Interviewer: The target is a bacterial DUF4326 domain-containing protein: MADQPHRVQLSRKKGWRMPPNTVKVDRSTRWGNPYQAGSDGDGNRAHLVGLFRTYMSRPEQAALRADVKRELRGKNLACWCPLDQPCHADVLLELANQ

The starting binder is a nanobody: DVQLVESGGGLVQPGGSLRLSCAASGFYFSLFYMGWFRQAPGKEREFIGGINTFGGRTYYAVSVKGRFTISRDNSKNTLYLQMNSLRPEDTAVYYCAANTYNPRNPRGDYDYWGQGTLVTVSS

In silico complex, binder last:
Amino acid sequence: MADQPHRVQLSRKKGWRMPPNTVKVDRSTRWGNPYQAGSDGDGNRAHLVGLFRTYMSRPEQAALRADVKRELRGKNLACWCPLDQPCHADVLLELANQ
Amino acid sequence: DVQLVESGGGLVQPGGSLRLSCAASGFYFSLFYMGWFRQAPGKEREFIGGINTFGGRTYYAVSVKGRFTISRDNSKNTLYLQMNSLRPEDTAVYYCAANTYNPRNPRGDYDYWGQGTLVTVSS
């Protein structure tokens, strides 16, 4: 069976390397979540991901959605978020691989 | 503007079937978890079930499991509810709703709601 695209957690530990077929989507990239704790509501992680989902769904974001589908389809997506927590990368995975 | 518009309600006899539709516009439908709710006269709104963004996973309240089927067609921006083996207790206004959060609990808070469509199950 082919592996499904999935989240990867970035690490600063010595010897850690980005896996193959993986794209960084943290706040340092164009794929980052523009919403952050303290500035955008109560700051819980699920709420921030919900804001990102609404943002990505706006009609005016059609070009960005097309870029996500073109550039991130079939790629693992790397961010700092713990894998057992909500992350905007989940929204990007859903969008890219539709 | 986000809009959810239900249709397909009406009068049906007990044991009958009915299919409801929910047309979505004003947002990218494929990114939202969707749900169906209903509210009978004098009762609180009841979660019926939900469906993930691509249709591979559905959830149902015990009261409708095995009788109702939720599906979606993202190419048509439409959510569906197939209701079989209808009972008088299913009489209610039926609402579709959109959830911006990927809930661990499919009964979670829904951000957008339709106006509702009335289903009456009576002899």
């Amino acid at each position: 069976m082919a592996d499904q695209p999935h989240r990867v957690q970035l690490s600063r530990k010595k010897g850690w390397r980005m896996p193959p077929n993986t794209v960084k989507v943290d706040r340092s990239t164009r794929w980052g979540n523009p919403y952050q704790a303290g500035s955008d509501g109560d700051g819980n992680r699920a709420h921030l991901v919900g804001l990102f989902r609404t943002y990505m769904s706006r009609p005016e974001q059609a070009a960005l959605r097309a870029d996500v589908k073109r550039e991130l389809r079939g790629k693992n997506l790397a961010c700092w978020c713990p894998l057992d927590q909500p992350c905007h990368a989940d929204v990007l995975l859903e969008l890219a691989n539709q | 503007d986000v809009q959810l518009v239900e249709s397909g309600g009406g009068l049906v006899q007990p044991g009958g079937s009915l299919r409801l539709s929910c047309a979505a516009s004003g947002f990218y439908f494929s990114l939202f978890y969707m749900g169906w709710f209903r509210q009978a006269p004098g009762k609180e709104r009841e979660f019926i079930g939900g469906i993930n963004t691509f249709g591979g996973r559905t959830y149902y309240a015990v009261s409708v499991k095995g009788r109702f089927t939720i599906s979606r067609d993202n190419s048509k921006n439409t959510l569906y509810l197939q209701m079989n083996s209808l009972r008088p207790e299913d009489t209610a206004v039926y609402y579709c709703a959109a959830n911006t959060y990927n809930p661990r609990n499919p009964r979670g808070d829904y951000d957008y709601w339709g106006q509702g469509t009335l289903v009456t199950v009576s002899s």

Where do they meet?

Designer: On a mostly helical target surface spanning Ala46 to Lys69 and Val91 to Gln98. Numbering is sequential along each chain, not by an antibody scheme. All structures and outcomes here are computed predictions, plausible but unconfirmed by measurement. Each candidate is compared with the best design so far, the template.

Interviewer: Take leucine in place of the binder's Tyr28, with phenylalanine in place of Asn102. In CDR1, Tyr28 pairs backbones with target Ser57, lies against Ser57, Arg65 and Leu95, and hydrogen-bonds to Lys69 and Gln98. Asn102, in CDR3, grazes target Arg53 and Glu94. Does this enhance binding?

Designer: No, it reduces predicted binding. The binder has no reliable placement, and neither substitution can be blamed separately.

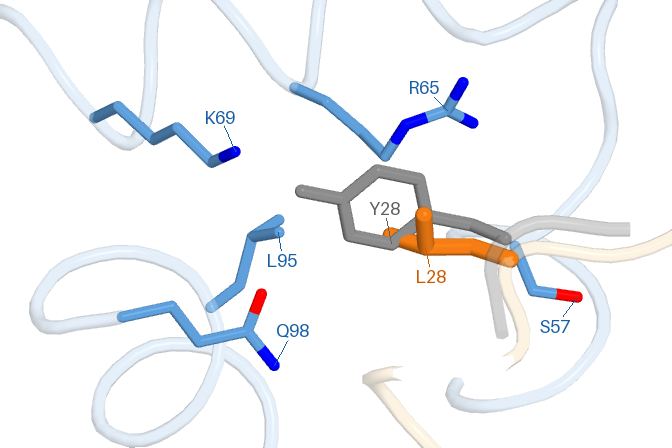
Leucine (orange) in place of Tyr28 (gray), with target Ser57, Arg65, Lys69, Leu95 and Gln98 (blue). Each close-up shows one of several predicted models, with close polar atoms joined by dashes; the text goes by what most predictions agree on, which may be fewer bonds.

Interviewer: Valine in place of Phe32, a CDR1 residue resting on target Ser57. What is the predicted consequence?

Designer: None. Valine only brushes Ser57. Binder Thr53 gains a hydrogen bond to target Glu94, while binder Leu31 leaves target Leu95. The ring seems dispensable here, but the template stays.

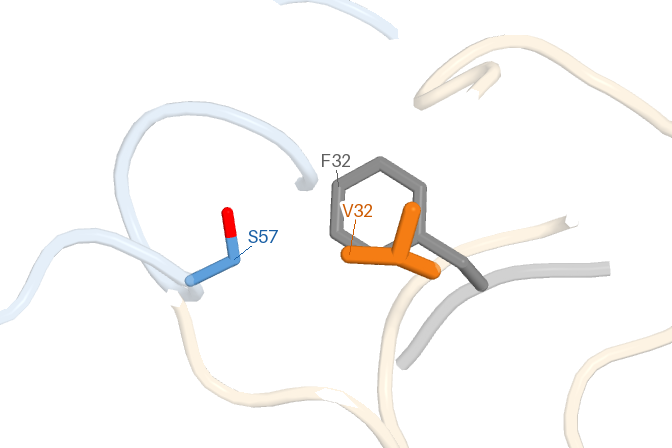
Valine in place of Phe32, with target Ser57.

Interviewer: Could you check whether leucine in place of Tyr28 alone, at the patch around target Ser57 and Arg65, gives the target a stronger partner?

Designer: No, a weaker one is predicted, with an uncertain position. Leucine is hydrophobic but lacks tyrosine's flat ring and hydroxyl, so it probably cannot combine packing with hydrogen bonds to target Lys69 and Gln98.

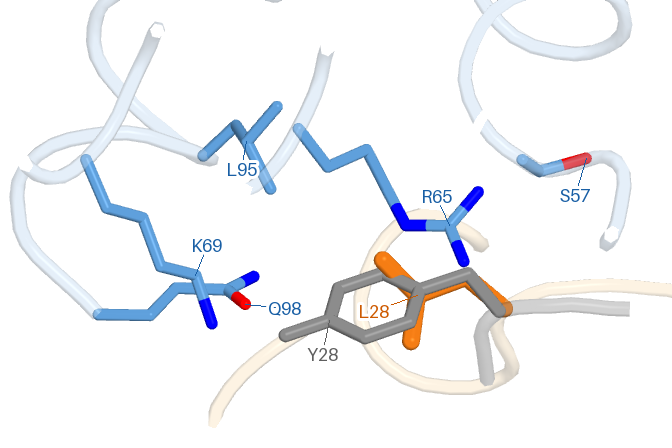
Leucine in place of Tyr28, with target Ser57, Arg65, Lys69, Leu95 and Gln98.

Interviewer: In CDR3, Thr100 sits against target Gly50 and makes a backbone hydrogen bond with Arg53. With alanine in its place, how well does the binder bind?

Designer: Probably far better than before, and this becomes the template. Ala100 nestles against Gly50 and Arg53. Binder Tyr33 now packs against and hydrogen-bonds to that arginine, and binder Phe32 reaches target Thr54, though Leu31 loses target Leu95. A small methyl group may let the loops settle closer to the helix than branched threonine does.

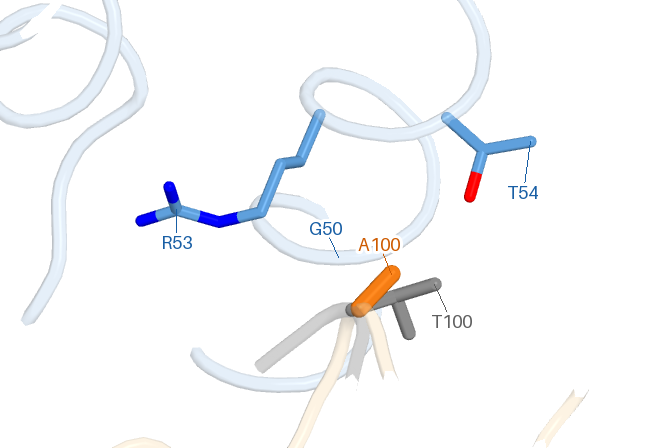
Alanine in place of Thr100, with target Gly50, Arg53 and Thr54.

Interviewer: Does glycine in place of Ser30, a CDR1 residue now just brushing target Gln98, enhance binding?

Designer: No, it reduces modelled binding. Glycine makes no lasting contact. Binder Leu31 regains target Leu95, but target Arg53 loses the Tyr33 hydrogen bond and Ala100 packing, and target Thr54 loses Phe32. Glycine's flexibility may unsettle the loop.

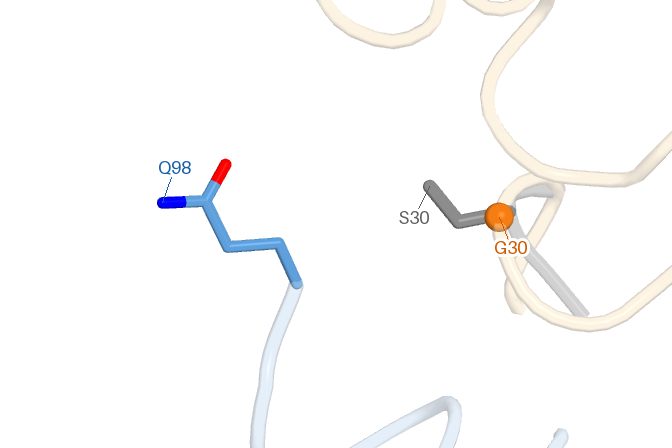
Glycine in place of Ser30, with target Gln98.

Interviewer: Take phenylalanine in place of Leu31 and serine in place of Ala100. Leu31, in CDR1, has a backbone hydrogen bond with target Arg53 and lies against Met56 and Ser57; Ala100 meets target Gly50 and Arg53. The predicted consequence, briefly?

Designer: A large decline. No dependable arrangement emerges. The ring may crowd the site, or the hydroxyl may suit a snug contact poorly; their effects cannot be separated.

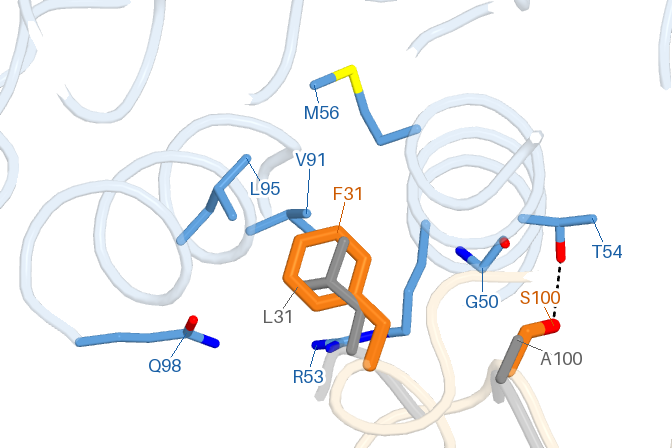
Phenylalanine in place of Leu31 and serine in place of Ala100, with target residues including Gly50, Arg53, Met56 and Leu95.

Interviewer: Now pair leucine in place of Tyr28 with glycine in place of Arg104. Tyr28 retains its original contacts, while Arg104, in CDR3, has no steady ones. Does the target get a stronger partner?

Designer: No, a much weaker one is expected, and its placement is unresolved. Leucine already hurt alone on the earlier template, so it probably contributes; glycine's share is unknown.

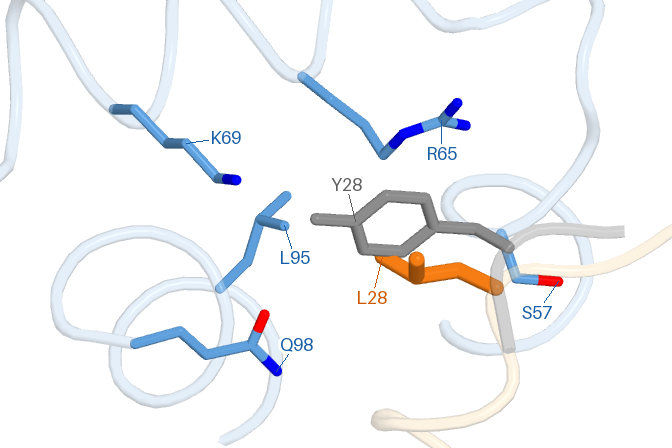
Leucine in place of Tyr28, with target Ser57, Arg65, Lys69, Leu95 and Gln98.

Interviewer: Consider threonine in place of Tyr28, which reaches target Lys69 and Gln98, and proline in place of Tyr101, which rests on target His47 and Gly50 from CDR3. How well does this bind?

Designer: Probably far less well than before. The prediction settles on no clear complex. Both positions lose aromatic surface, and proline also constrains the backbone; any of these changes could matter.

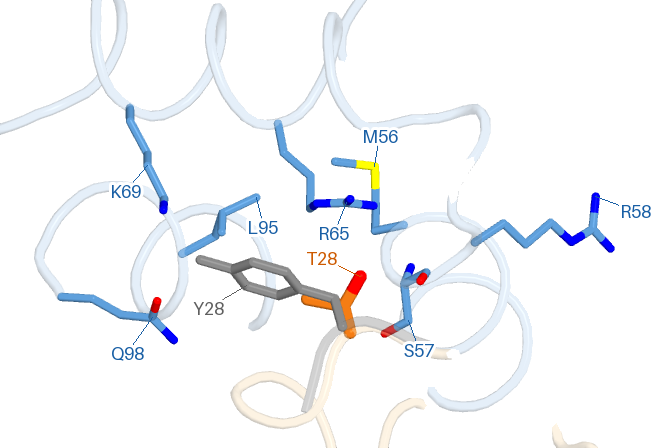
Threonine in place of Tyr28, laid onto the template's pose, with target residues including Ser57, Arg65 and Lys69.

Interviewer: Next, lysine in place of Leu31, which lies against target Met56 and Ser57, with glycine in place of Tyr112, a CDR3 residue grazing target Thr54. Does this enhance binding?

Designer: No, it sharply reduces predicted binding, leaving no trustworthy pose. Burying a charge beside methionine could be costly, and glycine could loosen CDR3, but neither effect is isolated.

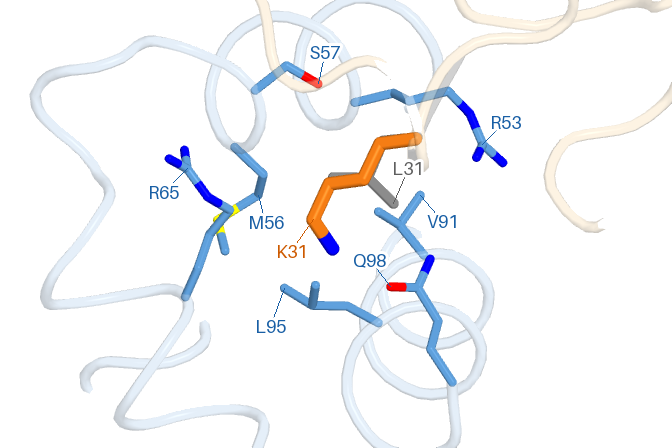
Lysine in place of Leu31, laid onto the template's pose, with target residues including Met56, Val91 and Leu95.

Interviewer: Take proline in place of the binder's Thr53 and aspartate in place of Asn99. Thr53, in CDR2, hydrogen-bonds to target Glu94; Asn99, in CDR3, has no stable contact. The predicted consequence, briefly?

Designer: A steep decline. Proline only skims target Arg53 and Glu94, and Asp99 still holds no contact. Binder Phe54 gains packing against target Glu94, Leu95 and Gln98, but hydrogen bonds from Tyr28 to target Gln98 and Tyr33 to target Arg53 disappear. Proline cannot donate a hydrogen bond, which may matter, as may aspartate's charge.

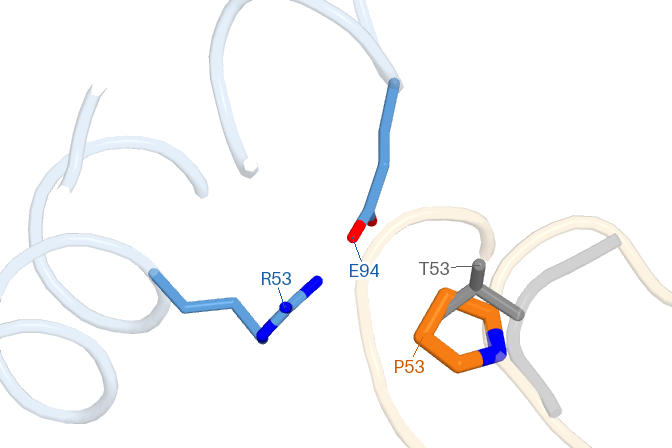
Proline in place of binder Thr53, with target Arg53 and Glu94.

Interviewer: In CDR1, Tyr33 packs against and hydrogen-bonds to target Arg53. Could you check whether phenylalanine in its place makes a stronger partner?

Designer: No, a weaker one is predicted. Phe33 keeps no steady contact, and binder Phe32 loses target Thr54, although Leu31 regains target Leu95. Only the hydroxyl is removed, which suggests that it holds the ring against the arginine.

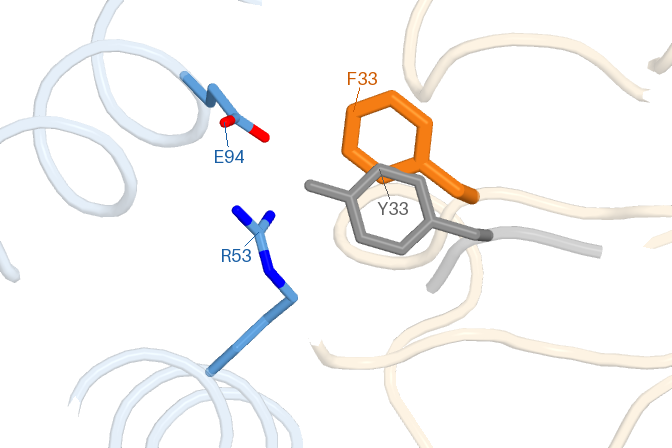
Phenylalanine in place of Tyr33, with target Arg53 and Glu94.

Interviewer: With asparagine in place of Tyr28, which bridges target Ser57, Arg65, Lys69, Leu95 and Gln98, how well does the binder bind?

Designer: Probably far less well, and it cannot be placed with confidence. Asparagine can form hydrogen bonds, but likely lacks the reach and packing surface for this patch.

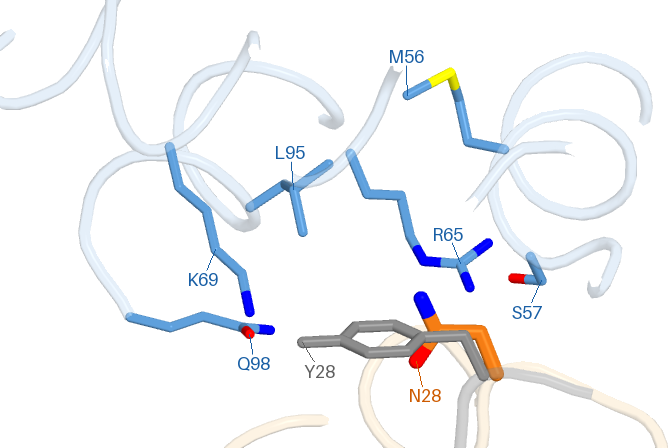
Asparagine in place of Tyr28, laid onto the template's pose, with target residues including Ser57, Lys69 and Gln98.

Interviewer: Does glutamine in place of Gly26, a CDR1 residue grazing target Pro59, enhance binding?

Designer: No, it reduces computed binding. Glutamine also just grazes Pro59. Binder Tyr33 loses its hold on target Arg53 and Phe32 leaves target Thr54, while Leu31 regains target Leu95. The local contact explains little; perhaps glycine permits a loop shape that positions these residues.

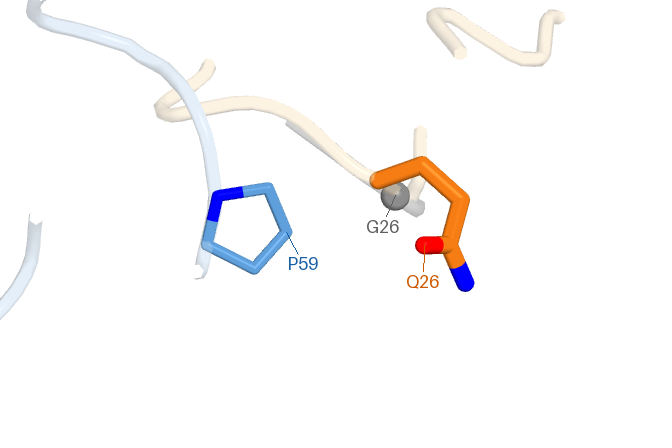
Glutamine in place of Gly26, with target Pro59.

Interviewer: Take valine in place of Leu31, which contacts target Arg53, Met56 and Ser57, and phenylalanine in place of Tyr101, which meets target His47 and Gly50. The predicted consequence, briefly?

Designer: A large decline. Both substitutions look conservative, yet no reliable arrangement remains. Valine's shorter, branched shape or the missing hydroxyl could be responsible, or both.

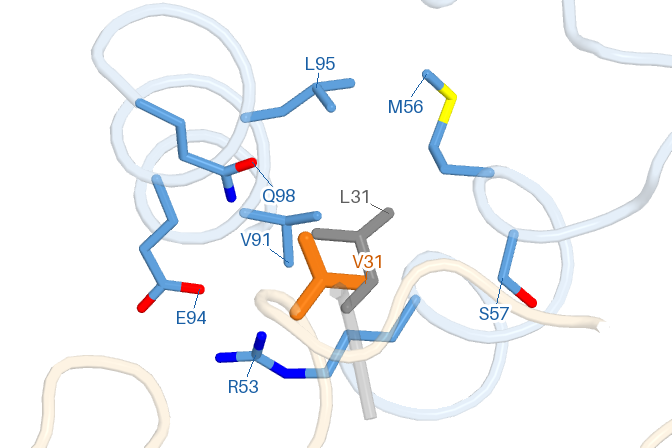
Valine in place of Leu31, with target residues including Arg53, Met56, Val91 and Leu95.

Interviewer: Now valine in place of Phe32, with leucine in place of Asp111. Phe32 rests on target Thr54 and Ser57; Asp111, in CDR3, has no lasting contact. Does the target get a stronger partner?

Designer: Yes, a stronger one is predicted, and both substitutions enter the template. Val32 just brushes Ser57, Leu111 packs against Thr54, and binder Leu31 gains target Val91 and Leu95. Leu111 may cover threonine's methyl group while the smaller valine lets CDR1 settle. Valine alone was neutral, but on an earlier template, so the credit stays with the pair.

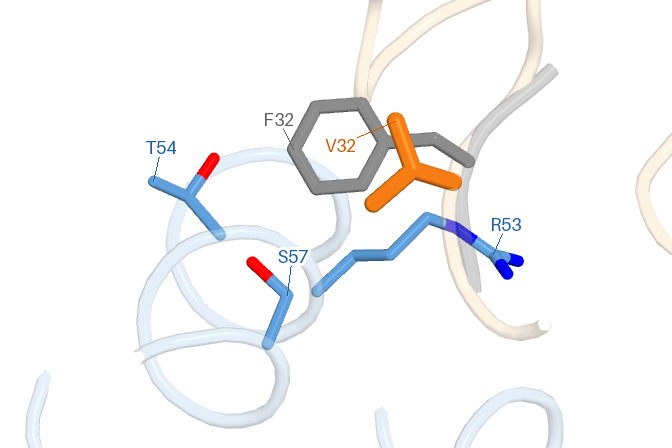
Valine in place of Phe32, with target Arg53, Thr54 and Ser57.

Interviewer: Consider histidine in place of Tyr28, still on its patch around target Arg65, and lysine in place of Leu111, which lies on target Thr54. How well does this bind?

Designer: Probably far less well, with no convincing placement. Histidine's smaller ring may fall short, and lysine puts charge into a packing contact. Either could account for the loss.

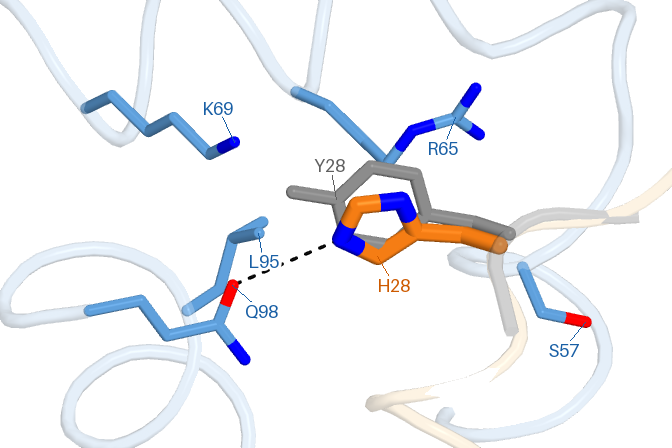
Histidine in place of Tyr28, with target Ser57, Arg65, Lys69, Leu95 and Gln98.

Interviewer: Does serine in place of Tyr101, which covers target His47 and Gly50, enhance binding?

Designer: No, it reduces predicted binding. Serine scarcely reaches Gly50 and loses His47. A large ring probably covers the helix surface exposed at glycine better than a short side chain can.

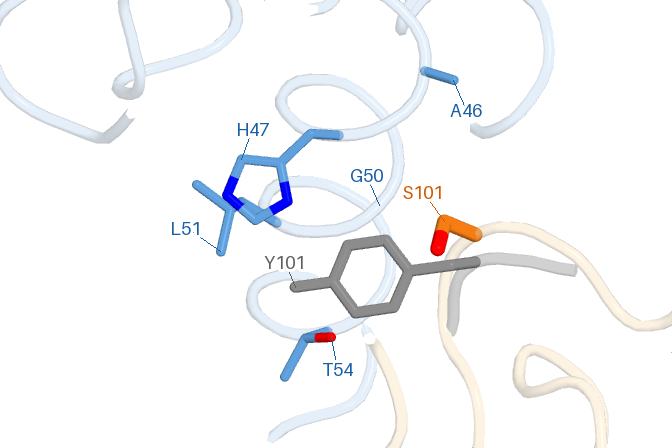
Serine in place of Tyr101, with target Ala46, His47, Gly50, Leu51 and Thr54.

Interviewer: Which candidate is best overall?

Designer: The one with alanine in place of Thr100, valine in place of Phe32 and leucine in place of Asp111. It is predicted to bind far better than the start, with a confidently modelled interface.

Its sequence is: DVQLVESGGGLVQPGGSLRLSCAASGFYFSLVYMGWFRQAPGKEREFIGGINTFGGRTYYAVSVKGRFTISRDNSKNTLYLQMNSLRPEDTAVYYCAANAYNPRNPRGDYLYWGQGTLVTVSS

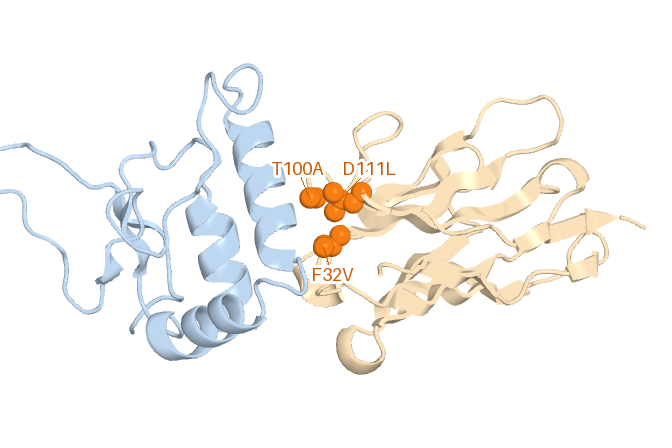
The final complex, with the target pale blue, the binder pale orange, and Val32, Ala100 and Leu111 as orange spheres.

Interviewer: What does this target want from a binder?

Designer: In CDR1, the predictions favor tyrosine at 28, combining ring packing with hydrogen bonds to target Lys69 and Gln98. They favor leucine at 31 against target Met56, Val91 and Leu95, and tyrosine at 33, hydroxyl included, against target Arg53. Binder Ser30 and Thr53 add hydrogen bonds to target Gln98 and Glu94, respectively.

In CDR3, they favor small alanine at 100 beside target Gly50, tyrosine at 101 over target His47, and hydrophobic leucine at 111 on target Thr54, paired with valine at 32.

They argue against shortening the binder's Tyr28 or Tyr101, removing Tyr33's hydroxyl, or putting glycine at 30 or glutamine at 26. Replacing Leu31 also looks risky, though every candidate that does so carries a second substitution.